# Mutating a helical minibinder against a Geodermatophilaceae GAF domain protein

The starting design was an 82-residue minibinder that laid its first and third helices against a mostly helical surface of a GAF domain-containing protein from Geodermatophilaceae. All structures and binding effects described here were predicted by computation, and none is an experimental finding.

Target sequence: MGQVVRSLQAQHGDVAATLEAITAAAVRSVPGTDECGTRLVLERRKVESRAPTGDLPREIDRLQERLGEGPCLDAVHEQRTVRIDDIEGEERWPRFPAEAAGTGMRSMLSFQLFVTGSTLGALNLYAREPHAFGEEAESIGSVFARHGAIALAGAQAEAHLRAAVASRDLIG

Starting binder sequence: NKEEEQFEIIEELRKEIMKELGEKFDIPDEDKILTKEEVKEILEELKKFIEKLAKKKGFSPGLTEAYFEIAEIFLEVNFKIR

Computed backbone of the complex, before any changes:
Amino acid sequence: MGQVVRSLQAQHGDVAATLEAITAAAVRSVPGTDECGTRLVLERRKVESRAPTGDLPREIDRLQERLGEGPCLDAVHEQRTVRIDDIEGEERWPRFPAEAAGTGMRSMLSFQLFVTGSTLGALNLYAREPHAFGEEAESIGSVFARHGAIALAGAQAEAHLRAAVASRDLIG
Amino acid sequence: NKEEEQFEIIEELRKEIMKELGEKFDIPDEDKILTKEEVKEILEELKKFIEKLAKKKGFSPGLTEAYFEIAEIFLEVNFKIR
Repeated sequence: MGQVVRSLQAQHGDVAATLEAITAAAVRSVPGTDECGTRLVLERRKVESRAPTGDLPREIDRLQERLGEGPCLDAVHEQRTVRIDDIEGEERWPRFPAEAAGTGMRSMLSFQLFVTGSTLGALNLYAREPHAFGEEAESIGSVFARHGAIALAGAQAEAHLRAAVASRDLIG
Repeated sequence: NKEEEQFEIIEELRKEIMKELGEKFDIPDEDKILTKEEVKEILEELKKFIEKLAKKKGFSPGLTEAYFEIAEIFLEVNFKIR
């Protein structure tokens, strides 16, 4: 009869490994997805790329960072899902679509990674076909985004639990 | 709402995984290294659990498979497998 607390204490809580597994699984499981990556909100509001499945996520991340606009930045700051059905028809951002089209990306789906009032980052899905992401892709993709958010929040909770156990020994 | 339901489902999966580990493999106070066969057995029981949940909640086949992928990720990341 294992204890949940002891199992959590035995786990290293490797966020990097979890995000890499999530982006790989999303490419396998979310209809239409060619590539996947994440971006995490770090201290001082810095946003950094994690777990890209290839060059396309890296290119799109760099483009948004250079321009200061784009779907991932909107997802992170506006706590929502952002879908681009066809980059060639996109009008929401003044500069991003023309430059993104140059990468070969045609459609994109971005999910905010969040827990109760806290934004942790975004999970981004990319396709070289327009209109790759429909209602089922949003449904399935959001499950992977929710798992990623729980894992990120869990790593923080694990660190607090370990600190509490250490404090108990001092009191003890 | 949809996000709260997803959170609850993922927590139910985590609880079921820990239950299977405790009941079948007596996961001890110390780390256990799982064999590939033990992982396969756990995943077969989780598949049954997820399929039952899918019928109850009305999941599409794609969504059912997504939750199974999450269970696989949990095992691969949180336990050593030989």

On binder helix 1, Glu3, Gln6, Phe7 and Ile10 covered the target's Phe114, Ser142, Arg146, His147 and Ile150. On helix 3, Leu63, Ala66, Tyr67 and Ile70 followed the target's Ile140, Val143, Phe144 and His147. Binder Glu69 formed a salt bridge with target Arg28, while Ile73 and Val77 reached the target's Ala17, Thr18, Ala21 and Ile22. Each mutant was made from the best design so far, and only the binder was mutated.

1. Mutation of isoleucine 70 to valine improved predicted binding. In the middle of the helix 3 contact surface, isoleucine had rested on target Val143 and His147; valine, one carbon smaller, rested on Phe144 and His147. Binder Leu63 left target Ile140, but Glu3 gained a salt bridge and Gln6 a hydrogen bond to target Arg146, and Phe7 reached target Phe114. The smaller side chain may have let helix 1 settle more closely. This mutant became the best design so far.

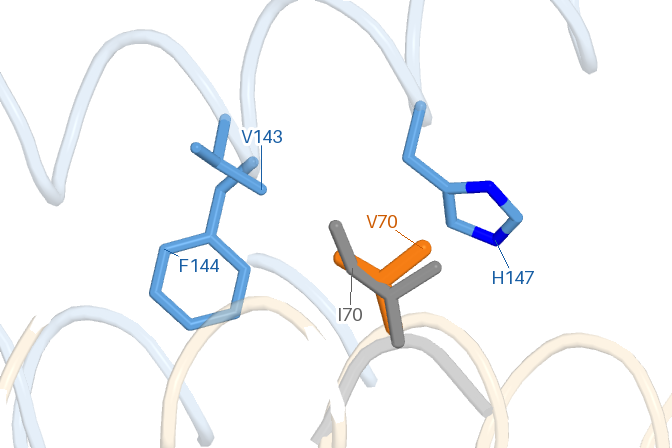
Isoleucine 70 to valine, with the old side chain in gray, the new one in orange, and target Val143, Phe144 and His147 in blue. In every panel, a dashed line is a polar contact in that particular model; a bond that most other predictions lack is treated as absent in the text.

2. A mutant combining glutamate 3 to asparagine, glutamine 6 to isoleucine, arginine 14 to methionine and tyrosine 67 to phenylalanine ranked far lower. Neutral Asn3 lost the salt bridges to target Arg80 and Arg146, and Ile6 exchanged hydrogen bonds to target Ser142 and Arg146 for packing against Ser139 and Val143. Met14 stayed peripheral, and Phe67 still met target Val143. The lost polar bonds were a plausible cause, although no mutation was isolated.

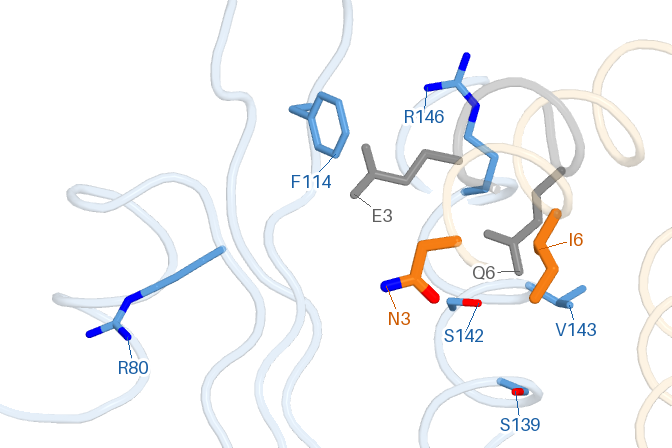
Glutamine 6 to isoleucine and glutamate 3 to asparagine, with target Arg80, Phe114, Ser139, Ser142, Val143 and Arg146.

3. With valine 70 to leucine, predicted binding was much weaker. Leucine kept valine's partners and added target Val143, yet binder Glu3 and Gln6 lost their polar bonds to target Arg146. Those bonds had also been absent with isoleucine here, suggesting that extra hydrocarbon bulk on helix 3 disturbed the seating of helix 1.

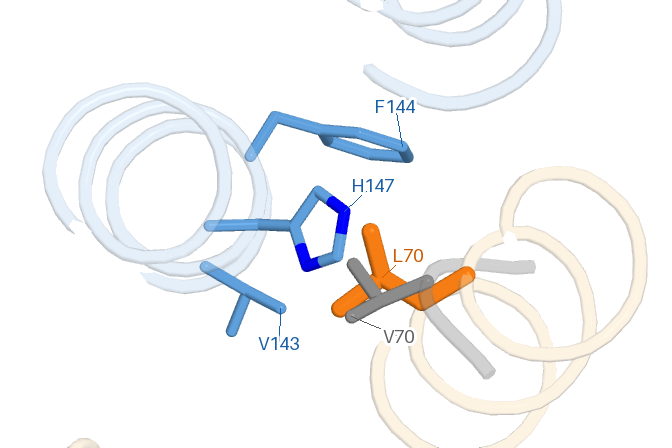
Valine 70 to leucine beside target Val143, Phe144 and His147.

4. Glutamate 8 to arginine left predicted binding essentially unchanged. Neither side chain made a lasting target contact from this helix 1 position, which probably explained why the charge reversal mattered so little. Glutamate was retained.

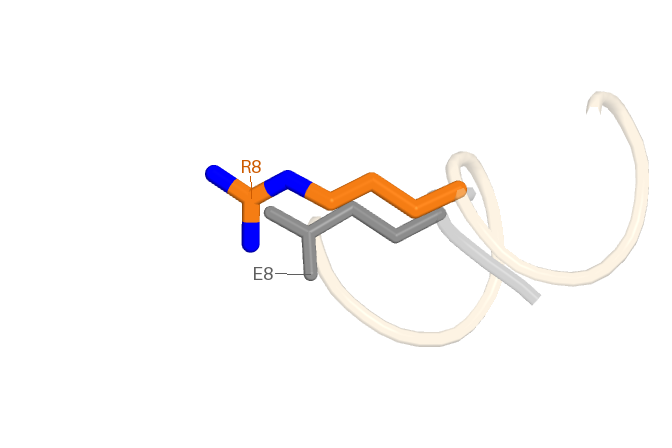
Glutamate 8 to arginine, with no target residue near enough to draw.

5. The glutamate 30 to leucine mutant was predicted to bind more weakly. This loop position had no stable target contact before or after, but binder Phe7 parted from target Phe114, and Val70 from target Phe144. The effect appeared indirect, and the contacts did not reveal its route.

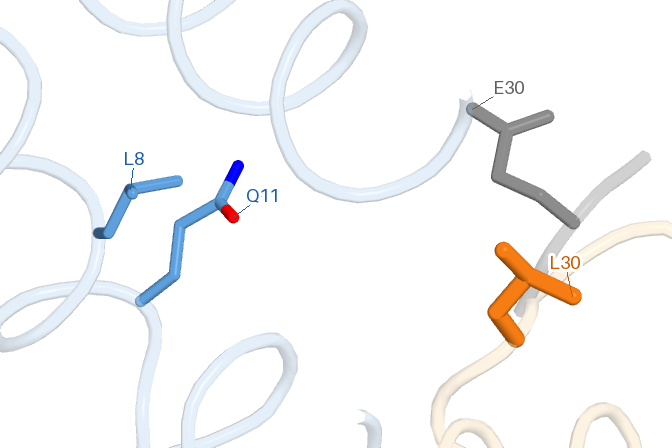
Glutamate 30 to leucine, with target Leu8 and Gln11.

6. Changing glutamate 30 to asparagine made no appreciable difference to predicted binding. Asparagine likewise held no target residue, and it was not kept. Set beside the leucine result, this suggested that the loop position suited a polar side chain but did not need a charge.

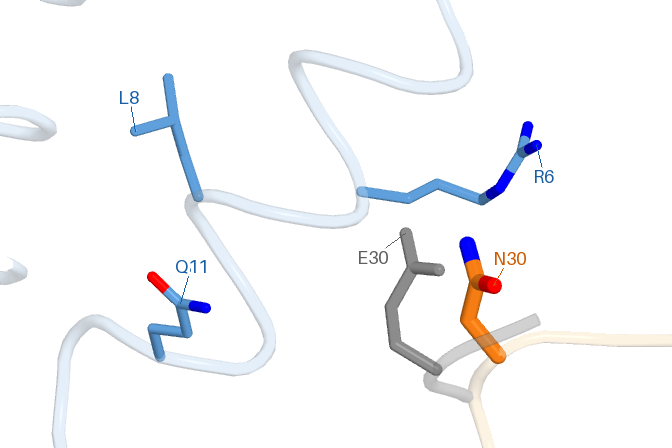
Glutamate 30 to asparagine, with target Arg6, Leu8 and Gln11.

7. Glutamate 11 to tyrosine, leucine 13 to isoleucine, lysine 15 to glutamate and glutamate 16 to lysine together gave stronger predicted binding. None of these helix 1 positions had engaged the target steadily. Tyr11 now lay against target Ile150, and on helix 3 Asn78 reached target Gln11, while the other mutated residues remained off the interface. An aromatic ring covering a hydrophobic side chain offered a reasonable explanation, but the credit belonged to the group. All four mutations were carried forward in the best design so far.

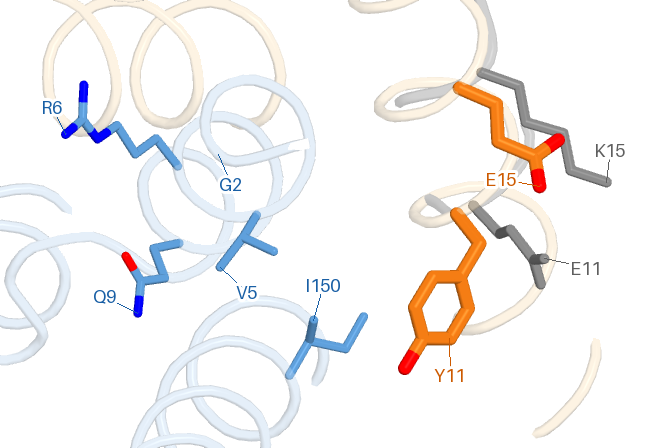
Glutamate 11 to tyrosine and lysine 15 to glutamate, with target Gly2, Val5, Arg6, Gln9 and Ile150.

8. On this new background, glutamate 8 to arginine ranked about level with the best design so far. Position 8 again found no partner on the target. Binder Asn78 lost its contact with target Gln11 at no evident cost, and the mutation was set aside.

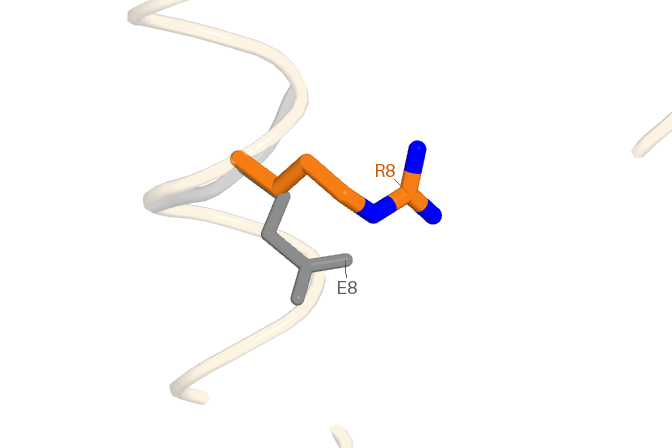
Glutamate 8 to arginine, with no target residue within drawing distance.

9. For glutamate 3 to alanine, arginine 14 to proline, methionine 18 to leucine and leucine 63 to isoleucine, predicted binding was greatly reduced. The binder shifted, placing Pro14 against target His147, Leu18 against target Val5 and Leu8, and Ile63 against target Ser139. Ala3 could form no salt bridges, Gln6 released target Arg146, and Phe7 left target Phe114. Proline, which lacks a backbone amide hydrogen, may also have distorted helix 1, but the causes could not be separated.

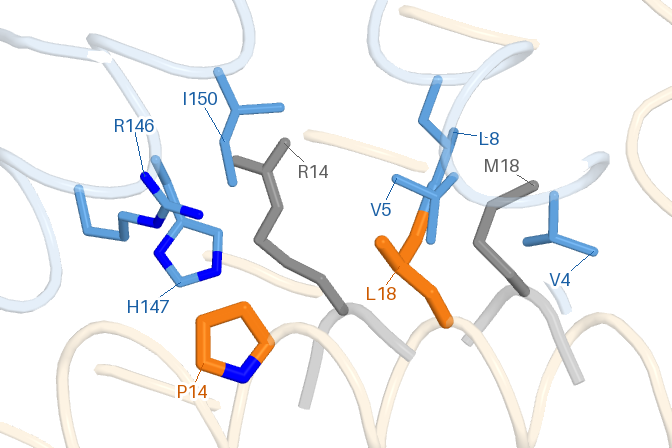
Arginine 14 to proline and methionine 18 to leucine, with the old binder overlaid on the new pose near target Val4, Val5, Leu8, Arg146, His147 and Ile150.

10. The mutant carrying isoleucine 10 to leucine, arginine 14 to glutamate, isoleucine 73 to valine and phenylalanine 74 to tyrosine ranked lower. Leu10 kept the same partners and Tyr74 remained marginal, but Glu14 gave up target Ile150, and the shorter Val73 traded target Ile22 for His147. Binder Ala66, Glu69 and Val77 also lost contact with target Val143, Ser29 and Ala17, respectively. Together, these changes pointed to a looser fit along helix 3.

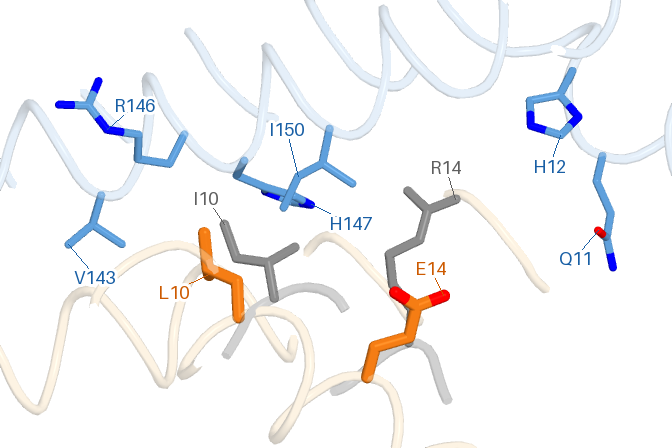
Isoleucine 10 to leucine and arginine 14 to glutamate, with target Gln11, His12, Val143, Arg146, His147 and Ile150.

11. After mutation of aspartate 29 to glutamate, predicted binding was about the same. The loop aspartate had only grazed target Gln3, whereas the longer glutamate formed a salt bridge with target Arg6; binder Asn78 meanwhile left target Gln11. An ion pair at the rim may barely repay the cost of shedding water and ordering its side chains. The mutation was not adopted.

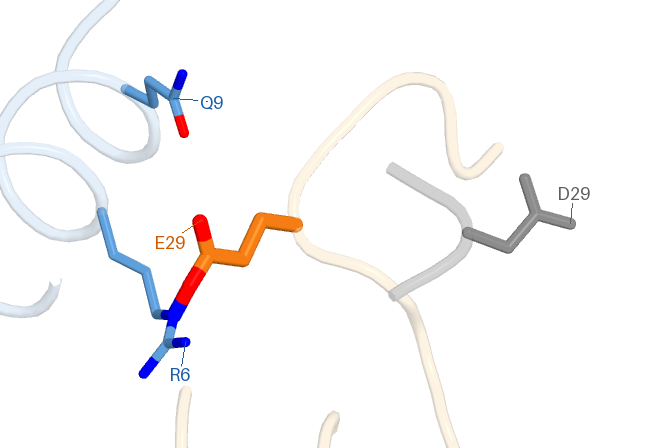
Aspartate 29 to glutamate, with the old binder overlaid on the new pose near target Arg6 and Gln9.

12. Combining glutamine 6 to leucine, isoleucine 27 to methionine, valine 70 to serine and phenylalanine 74 to leucine made predicted binding far weaker. The mutant could not be placed reliably on the target, so its contacts were unknown. On chemical grounds, leucine could not replace the hydrogen bonds of Gln6, and small, polar serine seemed a poor substitute for valine against target Phe144.

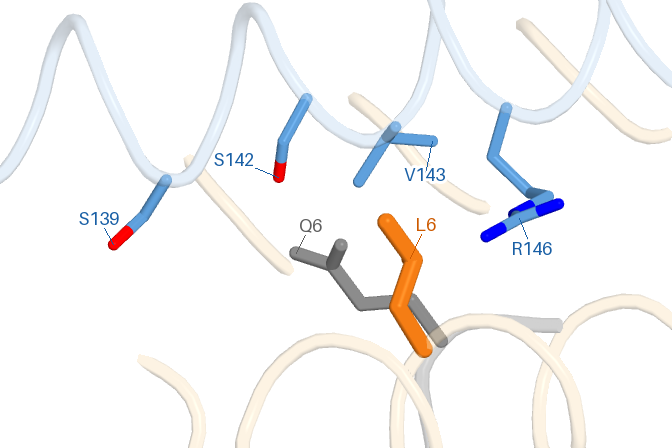
Glutamine 6 to leucine, with target Ser139, Ser142, Val143 and Arg146.

13. With glutamate 3 to tyrosine, arginine 14 to glutamate, aspartate 29 to lysine and tyrosine 67 to leucine, the design was predicted to bind much more weakly. Tyr3 leaned on target Arg146 without the former salt bridges. The binder moved, separating Ile10 from that arginine, breaking the Gln6 hydrogen bond to it, and drawing Phe7 off target Phe114. Glu14 gained a hydrogen bond to target His147, Lys29 had no partner, and Leu67 stayed on target Val143. Disruption around the arginine may have been only part of the cause.

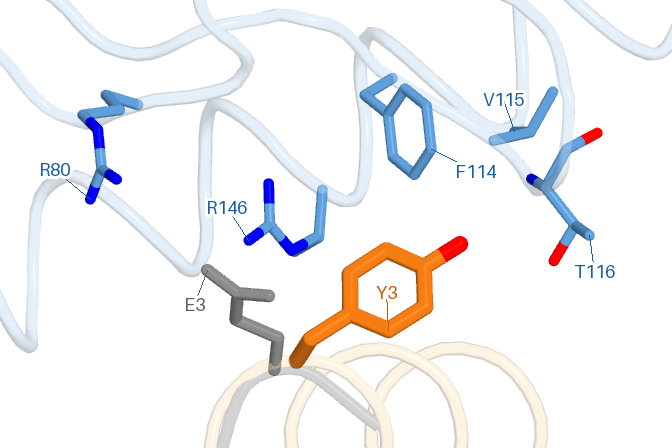
Glutamate 3 to tyrosine, with target Arg80, Phe114, Val115, Thr116 and Arg146.

14. Phenylalanine 7 to aspartate left predicted binding roughly unchanged. The ring had covered target Phe114, Arg146, Ala149 and Ile150. Aspartate kept the Ile150 contact and formed a salt bridge with Arg146, while binder Glu3 and Gln6 lost their bonds to that arginine and Gln6 bonded to the backbone of target Ser139. The new polar interactions apparently offset the losses. Phenylalanine stayed in the design.

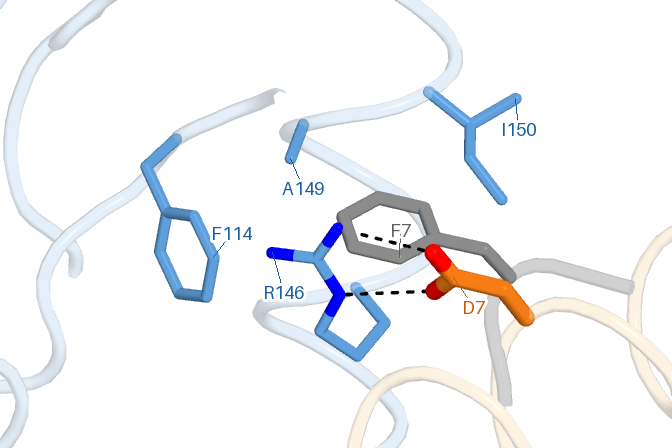
Phenylalanine 7 to aspartate among target Phe114, Arg146, Ala149 and Ile150.

15. Isoleucine 10 to valine, isoleucine 27 to phenylalanine, leucine 63 to arginine and alanine 66 to isoleucine sharply reduced predicted binding. No dependable arrangement of the complex emerged, leaving the cause uncertain. Shortening Ile10 might have loosened its fit against target Arg146, His147 and Ile150, and enlarging Ala66 might have crowded target Val143 and Phe144.

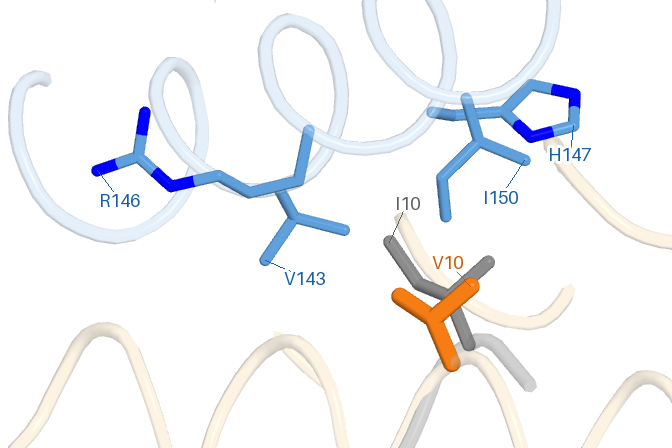
Isoleucine 10 to valine, with the mutant overlaid on the earlier pose beside target Val143, Arg146, His147 and Ile150.

16. A mutant with phenylalanine 7 to valine, proline 28 to valine, glutamate 30 to aspartate and valine 70 to glutamate showed weaker predicted binding. Of the ring's partners, Val7 retained only target Arg146, and the mutated loop residues merely brushed the target. Glu70 hydrogen-bonded to target His147 but moved from Phe144 to Val143. Lost packing at position 7 without a compensating salt bridge, or a charge in the largely nonpolar setting of position 70, could have contributed.

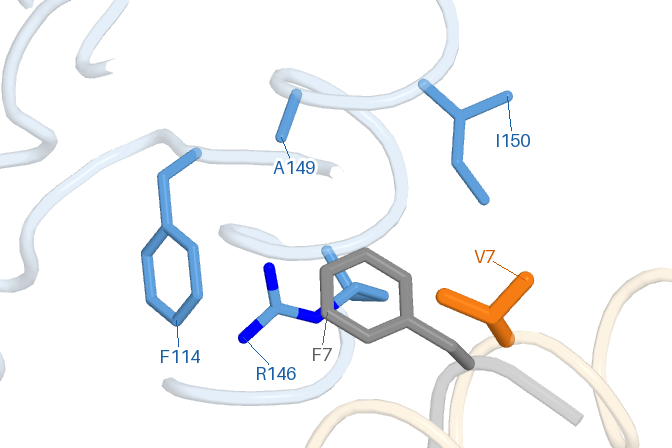
Phenylalanine 7 to valine, with target Phe114, Arg146, Ala149 and Ile150.

17. Tyrosine 67 to leucine, made alone, ranked far lower. Leucine still touched target Val143, but binder Ala66 no longer did, and Gln6 stopped packing against target Arg146; binder Phe74 gained contact with target His147. These modest changes did not fully explain so large a drop, though the ring may have helped position the helices. This mutation could also have accounted for much of the decline in mutant 13.

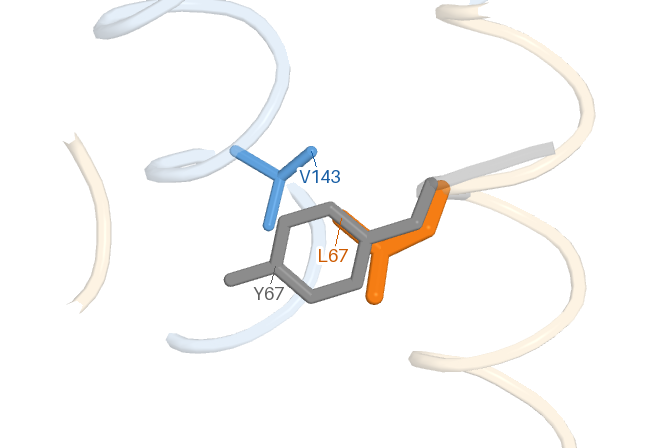
Tyrosine 67 to leucine beside target Val143.

The best design overall was mutant 7, which was predicted to bind far more tightly than the starting design and had a confidently modelled interface. It carried isoleucine 70 to valine, glutamate 11 to tyrosine, leucine 13 to isoleucine, lysine 15 to glutamate and glutamate 16 to lysine.

Final binder sequence: NKEEEQFEIIYEIREKIMKELGEKFDIPDEDKILTKEEVKEILEELKKFIEKLAKKKGFSPGLTEAYFEVAEIFLEVNFKIR

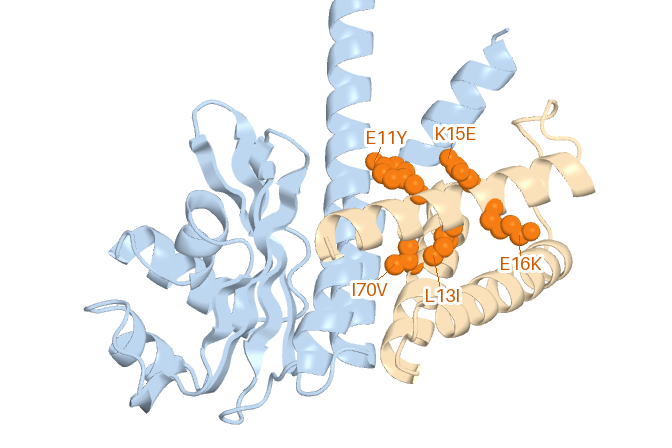
The final complex, with the target in pale blue, the binder in pale orange, and side chains that differ from the start as orange spheres.

On binder helix 1, the predictions favored polar partners for target Arg146: an acid at position 3, which also reached target Arg80, and a hydrogen-bonding glutamine at position 6, although both were changed only in groups. Position 7 accepted either a broad aromatic ring or an acid paired with Arg146. Binder Ile10 and Tyr11 supplied hydrophobic cover for target Ile150.

On helix 3, the clearest predicted preferences were a compact valine at position 70, against target Phe144 and His147, and tyrosine over leucine at position 67, against target Val143. The binder's small Ala66, acidic Glu69 and aliphatic Ile73 and Val77 supported that face, though none was tested alone. The predictions argued against leucine at binder positions 30, 67 and 70, and against combinations that left target Arg146 without an acidic partner. Reversing a charge away from the interface or adding a salt bridge at its rim brought no predicted gain.